# Mutating a minibinder against citrate lyase holo-[acyl-carrier protein] synthase

The target is citrate lyase holo-[acyl-carrier protein] synthase from Lactococcus lactis.

Target sequence: MDIFEGGQAVSLAEILDNRYWRVQMQNELMTEFPESTVVSVKLNVPGWVKNSLVLKEVFETSWSEITTTALSVKKFADRKTGPEGFLVFDGDLKMIKTIMIDFEEHHPLGRLFDLDVMNLSESGKQLSRTSLGFPLRKCFVCGRAAKECAREGRHSAAEIIDAMNRIVGNAE

The starting binder, 64 residues long: QKFSFDVTPSEEEAEEDFLWFIDQSDNDDDVTEEDYEDFLSSVDPKQLKKFIKALKEIKKARLQ

Backbone model:
């Protein structure tokens, strides 16, 4: 199985433009729902290809499971830079972040997701996985902390892609 | 389109390193400001200066 088949490589300019767009969407939602929690839904897919038919299906299959209690739902599944969506919840930051990390850790496709949780809370403190009792996000290949493996360049692109293909294949 | 870059052949390898870093920075809630600074200090800033500037501009755009 090649989960990237048929996808187009993106440029760094396109990736950065998309990150700017995502920030604007997040800002707009937090302004519209100032007492709510926003979840930015995207895939945790390293490499130049960020969307494909399989990647879109991965996103769509799990999208409906994340919640039915959202106050607002916005889905952008066909972006060249990857399927994305935004959810707004009436829960507090800690509760929503715990639910989203639990999904990332325990759902069969959860490791392929990056669920960013934010609001206008005056706490100013960034909640972390470890402060909520979860392990750091693991490397796709070896189970070490992902940020450590990335910083040290421990695995080739091919090894990481193969690990992602196995995650999707095992969930079918 | 907010960002537009010309990339030379000598920058292609640095682009690959930057891509993998930027992918990780979106995906790890426990990535600290120190981790960011340590990574940015480990690359050739001449080749990545324009991308680093764009990333900082995006960070400044956040309401937080």
């Amino acid at each position: 199985m090649d989960i990237f088949e048929g996808g187009q490589a993106v440029s760094l300019a396109e990736i950065l433009d998309n990150r700017y767009w995502r920030v604007q969407m997040q800002n707009e939602l937090m302004t519209e729902f100032p007492e709510s929690t926003v979840v930015s839904v995207k895939l945790n897919v390293p490499g130049w290809v960020k969307n494909s038919l399989v990647l879109k299906e991965v996103f769509e299959t799990s999208w409906s499971e994340i919640t039915t209690t959202a106050l607002s739902v916005k889905k952008f599944a066909d972006r060249k830079t990857g399927p994305e969506g935004f959810l707004v919840f009436d829960g507090d930051l800690k509760m929503i972040k715990t639910i989203m990390i639990d999904f990332e850790e325990h759902h069969p496709l959860g490791r392929l997701f990056d669920l960013d949780v934010m609001n206008l809370s005056e706490s100013g403190k960034q909640l972390s996985r470890t402060s909520l009792g979860f392990p750091l996000r693991k490397c796709f290949v070896c189970g070490r902390a992902a940020k450590e493996c990335a910083r040290e360049g421990r695995h080739s692109a091919a090894e990481i892609i193969d690990a992602m293909n196995r995650i999707v294949g095992n969930a079918e | 389109q907010k960002f537009s870059f010309d990339v030379t052949p000598s920058e292609e390898e640095a682009e690959e390193d930057f891509l993998w870093f930027i992918d990780q920075s979106d995906n790890d809630d426990d990535v600290t400001e120190e981790d960011y600074e340590d990574f940015l200090s480990s690359v050739d800033p001449k080749q990545l200066k324009k991308f680093i500037k764009a990333l900082k501009e995006i960070k400044k755009a956040r309401l937080q």

The target's site includes a helical face running from Leu12 to Thr31, a loop from Asn44 to Trp48, and a second helical patch around Lys147, Ala150 and Arg151.

Every structure and outcome here comes from computation, not from an assay. Each candidate is compared with its parent, the best design so far, and its mutations carry forward only if it improves on that parent.

## Q24E and R62K

Problem: If we swap in Q24E and R62K, does the binder's predicted hold change?

Solution: Yes, it is predicted to be far weaker. In the parent, binder Gln24 rests against target Ala146, Lys147 and Ala150, while binder Arg62 touches target Val23 and hydrogen-bonds to Gln26. The candidate cannot be placed reliably, leaving no new contacts to interpret.

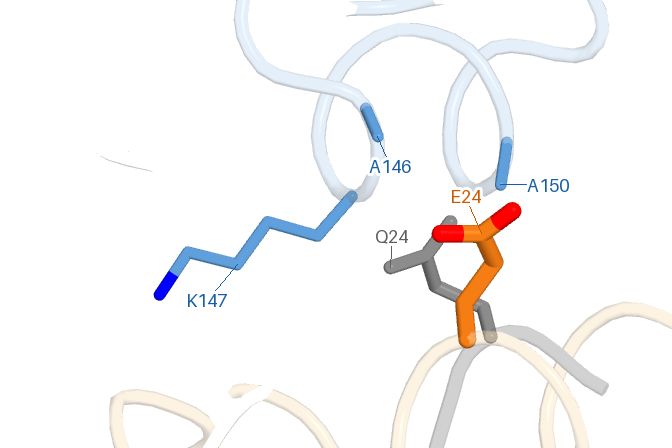
Q24E (old side chain gray, new orange) with target Ala146, Lys147 and Ala150 (blue). These views use one predicted model apiece and draw its polar contacts as dashes; the text goes by what most predictions agree on, which may be fewer bonds.

## E16Q and N27L

Problem: Claim: E16Q with N27L improves predicted binding. Agree or disagree?

Solution: Disagree; the prediction is about equal. Binder Gln16 keeps glutamate's hydrogen bond to target Trp48. Binder Leu27 gives up hydrogen bonds to target Asn44 and Arg137 but touches both, so those bonds seem dispensable or compensated.

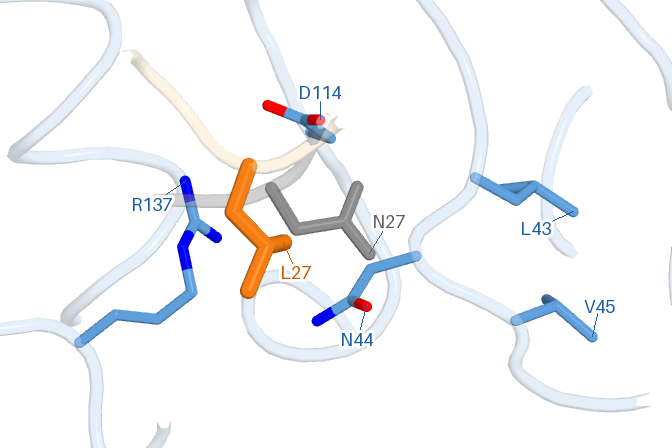
N27L with target Asn44, Asp114 and Arg137.

## I22W and L63V

Problem: What happens to predicted binding with I22W and L63V?

Solution: It goes down in the model. Binder Trp22 keeps isoleucine's contact with target Arg19 and adds Ile15 and Leu16, but binder Leu19 leaves target Leu12. The shorter binder Val63 keeps target Asn27 and loses Leu120. Either added bulk or lost reach could be responsible.

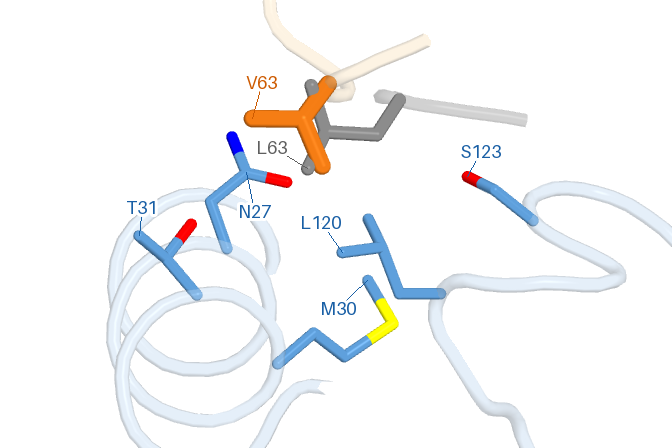
L63V with target Asn27, Met30 and Leu120.

## D26W and N27Y

Problem: Do D26W and N27Y disrupt the modelled association?

Solution: No, it is predicted to be about the same. Binder Trp26 trades salt bridges with target Arg19 and Arg22 for packing against Leu43, Asn44, Val45 and Lys50. Binder Tyr27 touches only target Asn44, without asparagine's hydrogen bonds. New packing may offset the lost polar interactions.

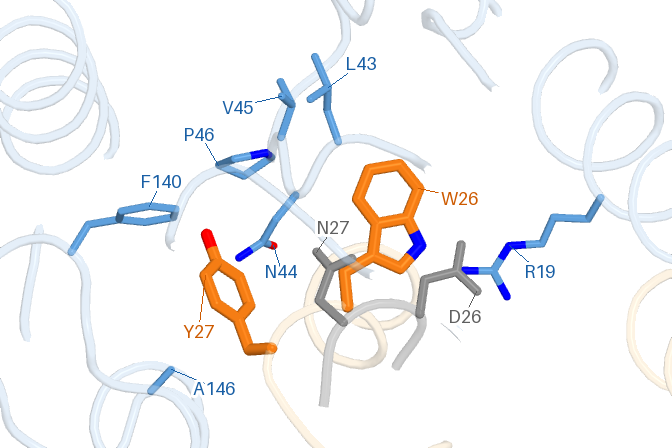
N27Y and D26W with target Arg19, Leu43, Asn44 and Val45.

## D23E and D29V

Problem: With D23E and D29V, is the binder expected to hold on differently?

Solution: Yes, its predicted hold is far weaker. Binder Glu23, one carbon longer than aspartate, keeps the salt bridge to target Lys50 but loses Pro46 and the hydrogen bond to Gly47's backbone. Binder Val29 exchanges a salt bridge to target Lys97 for contact with Gln126 and Ser128, and the binder shifts.

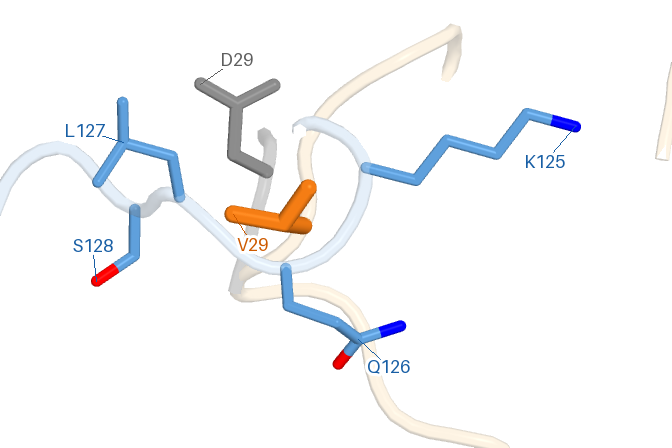
D29V with target Gln126 and Ser128, the old binder overlaid on the new pose.

## D17K and D29P

Problem: Claim: D17K with D29P beats the parent in predicted binding. Agree or disagree?

Solution: Agree, it is predicted to bind better. Binder position 17 makes no lasting target contact before or after. Binder Pro29 lies against target Ser128, giving up the Lys97 salt bridge. The contacts do not explain the gain; a stiffer loop or less negative charge might. This candidate becomes the parent.

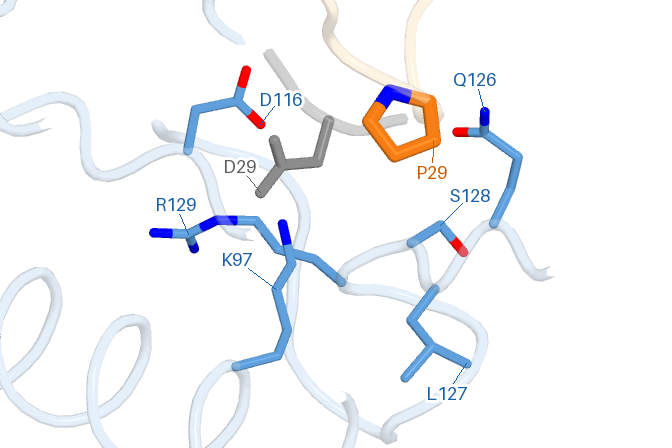
D29P with target Lys97 and Ser128.

## L19K and D26G

Problem: How does modelled binding respond to L19K and D26G?

Solution: It is predicted to fall steeply, and no dependable pose emerges. Binder Leu19 sits among target Leu12, Gly47 and Trp48, a nonpolar setting that probably suits lysine poorly. Glycine at binder position 26 removes the carboxylate that pairs with target Arg19, Arg22 and Lys42, and may loosen the loop.

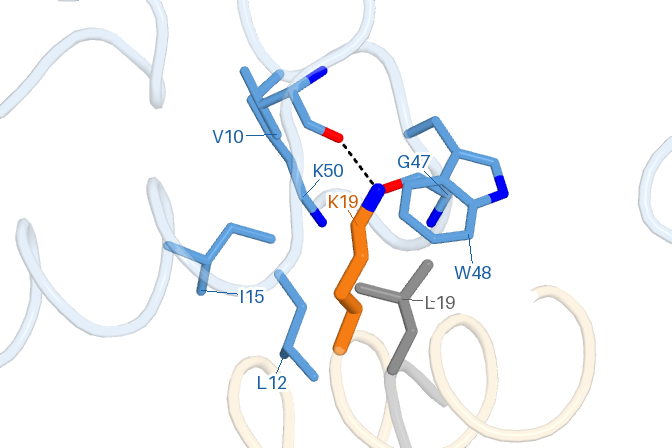
L19K with target Leu12, Gly47 and Trp48.

## D38E and Q64Y

Problem: Are D38E and Q64Y expected to disrupt association?

Solution: Yes, predicted association weakens. Binder Glu38 keeps the salt bridge to target Arg151 but approaches Glu152, which may repel it. Binder position 64 goes from grazing target Ser123 to grazing Met30. The binder moves, shedding contacts near its N-terminus.

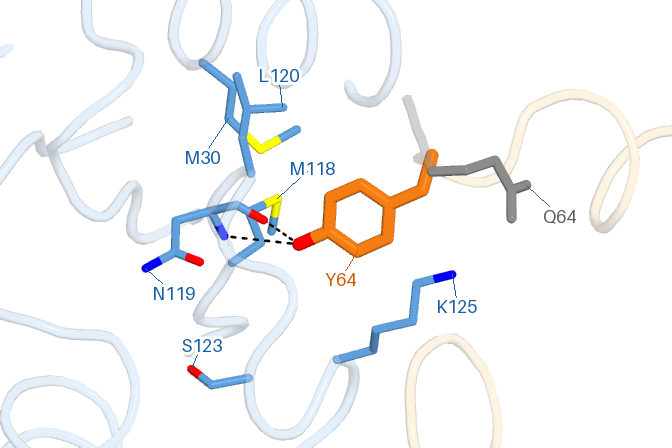
Q64Y with target Met30 and Ser123.

## D30E and L63M

Problem: Does swapping in D30E and L63M alter the computed grip?

Solution: Yes, the computed grip loosens. Binder Glu30 still hydrogen-bonds to target Thr130 and Lys147, but trades a bond to Arg129's backbone for one to Ser128. Binder Met63 adds target Met30 and Leu120. Meanwhile binder Lys2 and Phe3 lose contacts with the target helix, perhaps outweighing those additions.

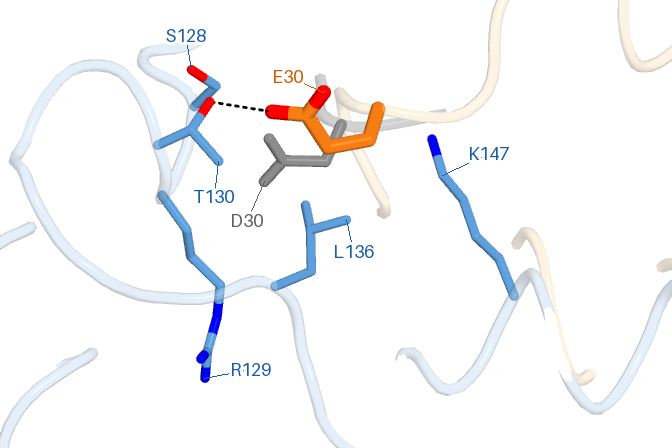
D30E with target Ser128, Arg129 and Thr130.

## Q1N and F51T

Problem: Claim: Q1N with F51T makes a better predicted binder. Agree or disagree?

Solution: Disagree; it is predicted to bind worse. Binder Asn1 still touches target Asp17, and binder Thr51, in helix 3, still touches target Leu12. Unchanged partners explain little, though small, polar threonine probably covers leucine less well than phenylalanine does.

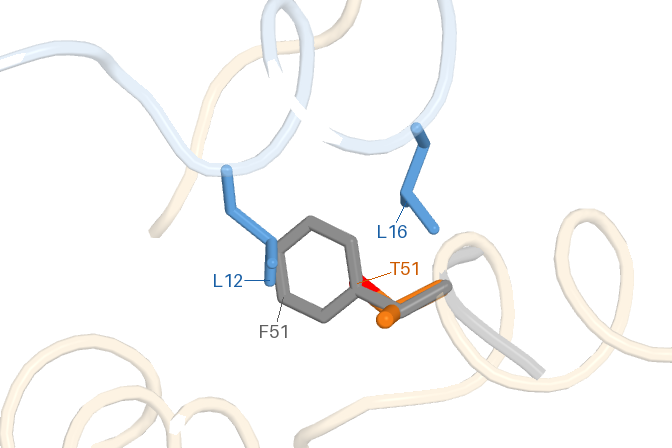
F51T with target Leu12 and Leu16.

## Q24E and A61I

Problem: What do Q24E and A61I do to predicted binding?

Solution: It drops sharply in the model. Binder Glu24 keeps target Ala150 and adds Ala146 and a hydrogen bond to Asn44. Binder Ile61 extends from target Tyr20 to Arg19 and Val23 but loses its backbone hydrogen bond to target Asn27. Binder Trp20 also leaves target Pro46. Partly burying glutamate's charge may cost more than the new contacts repay.

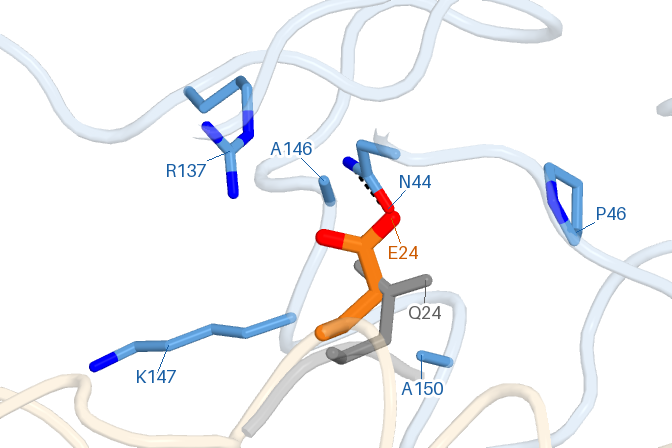
Q24E with target Asn44, Ala146 and Ala150.

## D23R and D26P

Problem: Do D23R and D26P disturb the predicted association?

Solution: Yes, it is modelled as weaker. Binder Arg23 hydrogen-bonds to target Val45's backbone but puts positive charge beside Lys50, aspartate's former partner. Binder Pro26 loses the salt bridges to target Arg19, Arg22 and Lys42, and the pose changes. Both mutations plausibly suit this basic patch poorly.

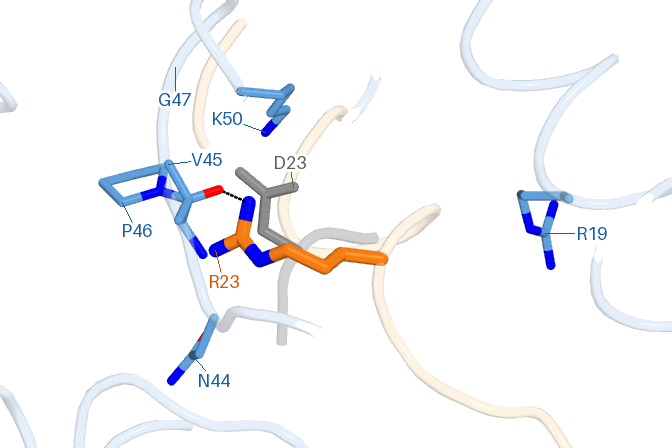
D23R with target Val45, Gly47 and Lys50.

## D23Q and F51L

Problem: If we introduce D23Q and F51L, does the modelled hold differ?

Solution: Yes, it is predicted to slacken. Neutral binder Gln23 bonds to target Val45's backbone in place of Gly47's and loses the Lys50 salt bridge. Binder Leu51 keeps target Leu12 with a smaller side chain. Lost charge pairing, reduced packing or both could matter.

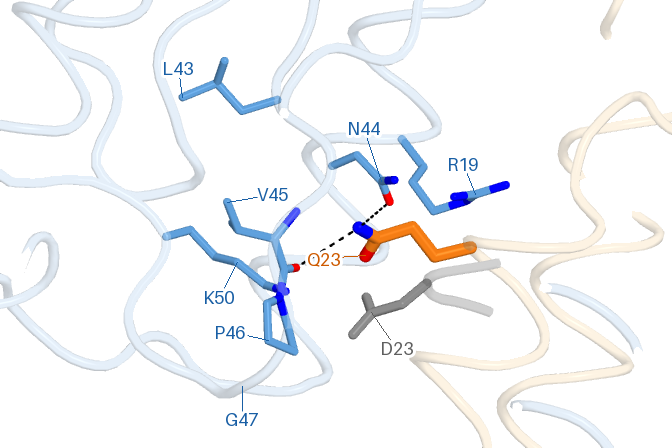
D23Q with target Val45, Gly47 and Lys50.

## D23S and L63A

Problem: Claim: D23S with L63A strengthens computed binding. Agree or disagree?

Solution: Disagree; computed binding is far worse. Binder Ser23 loses target Pro46, Gly47 and Lys50 and only brushes Asp114. Binder Ala63 lets go of target Asn27. Shortening both side chains may remove two anchors at once, and the binder settles differently.

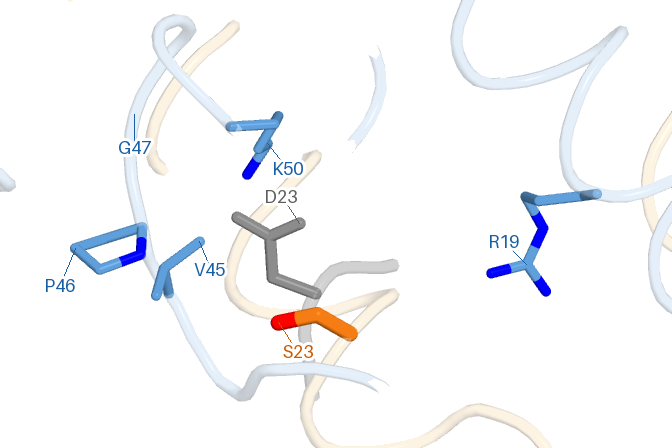
D23S with target Pro46, Gly47 and Lys50.

## E12K and A61I

Problem: What happens to computed binding with E12K and A61I?

Solution: It is predicted to go up. Binder position 12 has no stable target partner either way. Binder Ile61 adds nonpolar contact with target Val23 while keeping Tyr20 and, this time, the backbone bond to target Asn27. Binder Phe3 also gains target Tyr20. Packing or altered charge may help, and the contrast casts suspicion on Q24E in the earlier A61I pairing. Both mutations join the parent.

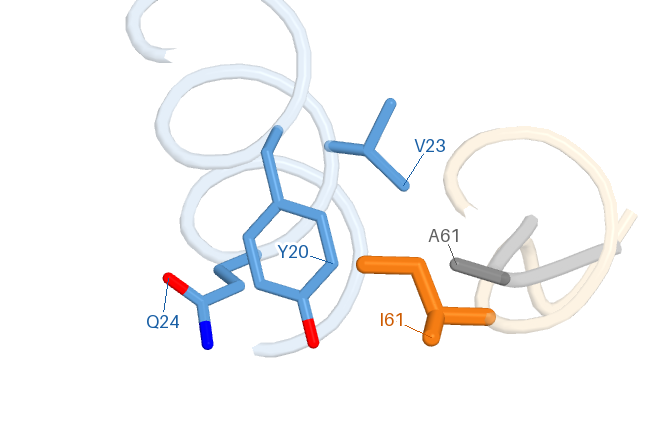
A61I with target Tyr20, Val23 and Gln24.

## P29H and A54L

Problem: Do P29H and A54L disrupt association in the model?

Solution: Yes, predicted association suffers greatly. Binder Pro29 lies along target Gln126, Leu127 and Ser128, whereas its replacement hydrogen-bonds to target Asp116. Binder Leu54, like alanine, only skims the target. The binder repositions and loses N-terminal contacts, possibly because proline no longer shapes the loop.

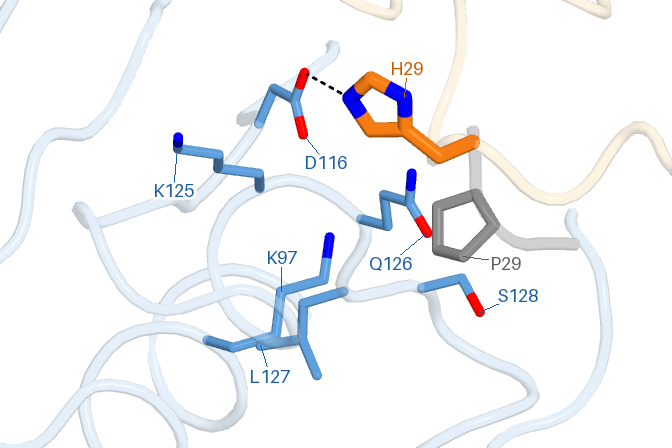
P29H with target Asp116, Gln126 and Ser128.

## Q24E and R62K on the current parent

Problem: Do Q24E and R62K change this parent's predicted hold?

Solution: Yes, it is expected to weaken. Binder Glu24 settles against target Ala150, which glutamine only grazes. Binder Lys62 keeps target Val23 but loses arginine's hydrogen bond to Gln26. The new charge or the missing bond could account for the decline.

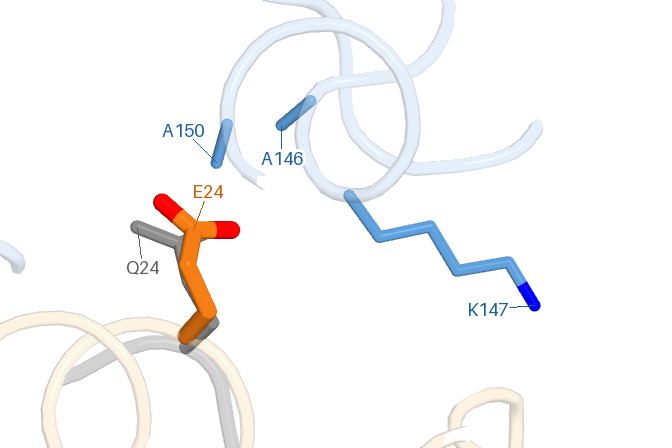
Q24E with target Ala146, Lys147 and Ala150.

## E15Y and I22S

Problem: Claim: E15Y with I22S is predicted to outdo the parent. Agree or disagree?

Solution: Agree, predicted binding improves. Binder Tyr15 meets target Leu12 and Trp48 as glutamate does, but an aromatic ring probably suits them better. Binder Ser22 largely releases target Arg19. Elsewhere, binder Val7 gains target Leu12 and binder Lys12 gains target Trp48. Neither mutation is tested alone, and both carry forward.

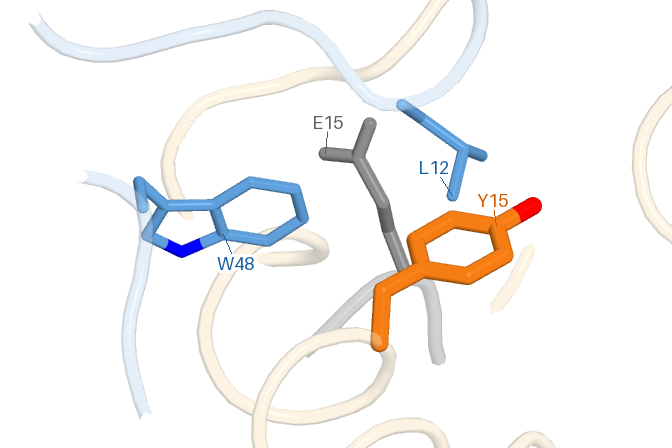
E15Y with target Leu12 and Trp48.

## E16F and Q24E

Problem: Where does predicted binding go with E16F and Q24E?

Solution: It goes far down in the model. Binder Phe16 loses the hydrogen bond to target Trp48 while adding Pro46, Ala157, Ile160 and Ile161. Binder Glu24 gains a salt bridge to target Arg111. However, the binder shifts and its Lys2 and Phe3 lose their backbone bonds to target Asp17, so local gains may come at the expense of overall fit.

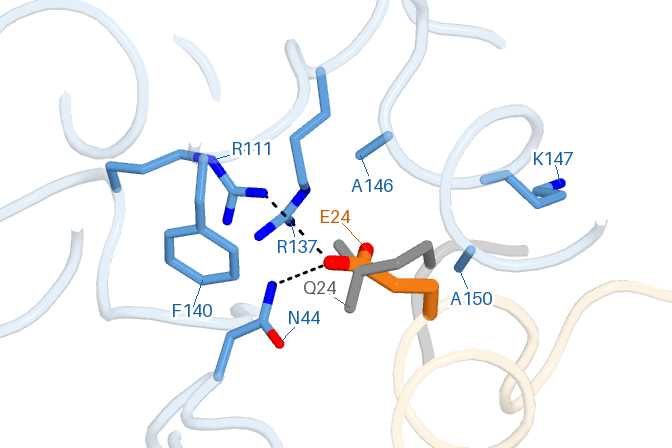
Q24E with target Asn44, Arg111, Lys147 and Ala150.

## What this target wants from a binder

The best design carries E12K, E15Y, D17K, I22S, D29P and A61I. It is predicted to bind far better than the start, with a confidently modelled interface.

Its sequence: QKFSFDVTPSEKEAYEKFLWFSDQSDNDPDVTEEDYEDFLSSVDPKQLKKFIKALKEIKKIRLQ

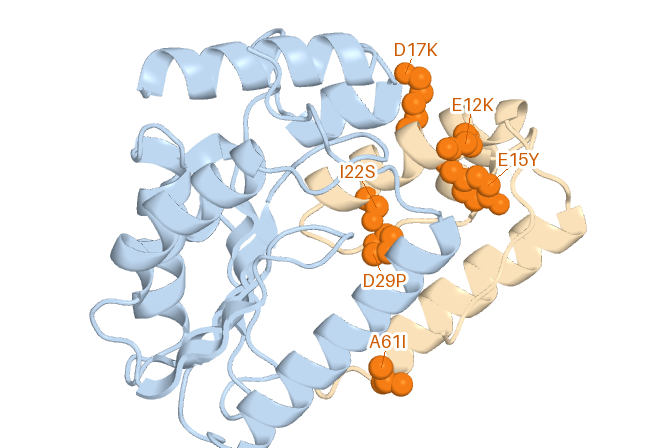
The final complex, with the target pale blue, the binder pale orange and side chains that differ from the start as orange spheres.

Because mutations come in pairs, preferences at single positions are inferences.

Along the target helix, the predictions favor nonpolar side chains: binder Phe3, Phe5, Phe51, Ile58 and Ile61 cover target Leu12, Leu16, Tyr20 and Val23. Backbone hydrogen bonds secure both ends, from binder Lys2 and Phe3 to target Asp17, and from binder Ile61 and Leu63 to target Asn27.

Around target Trp48, they favor an aromatic ring at binder position 15, a hydrogen-bonding glutamate or glutamine at 16, and leucine at 19. Binder Trp20 and Phe21 add aromatic packing around target Pro46 and Ala150. The favored binder also has Pro29, neutral Gln24, and short, acidic Asp23, which pairs with target Lys50 at the start and Arg19 in the best design.

The predictions argue against replacing binder Asp23 or Leu63, shrinking Phe51, or placing glutamate at 24 or lysine at 19. They also disfavor extra local contacts that come with the binder's N-terminus loosening from the target helix.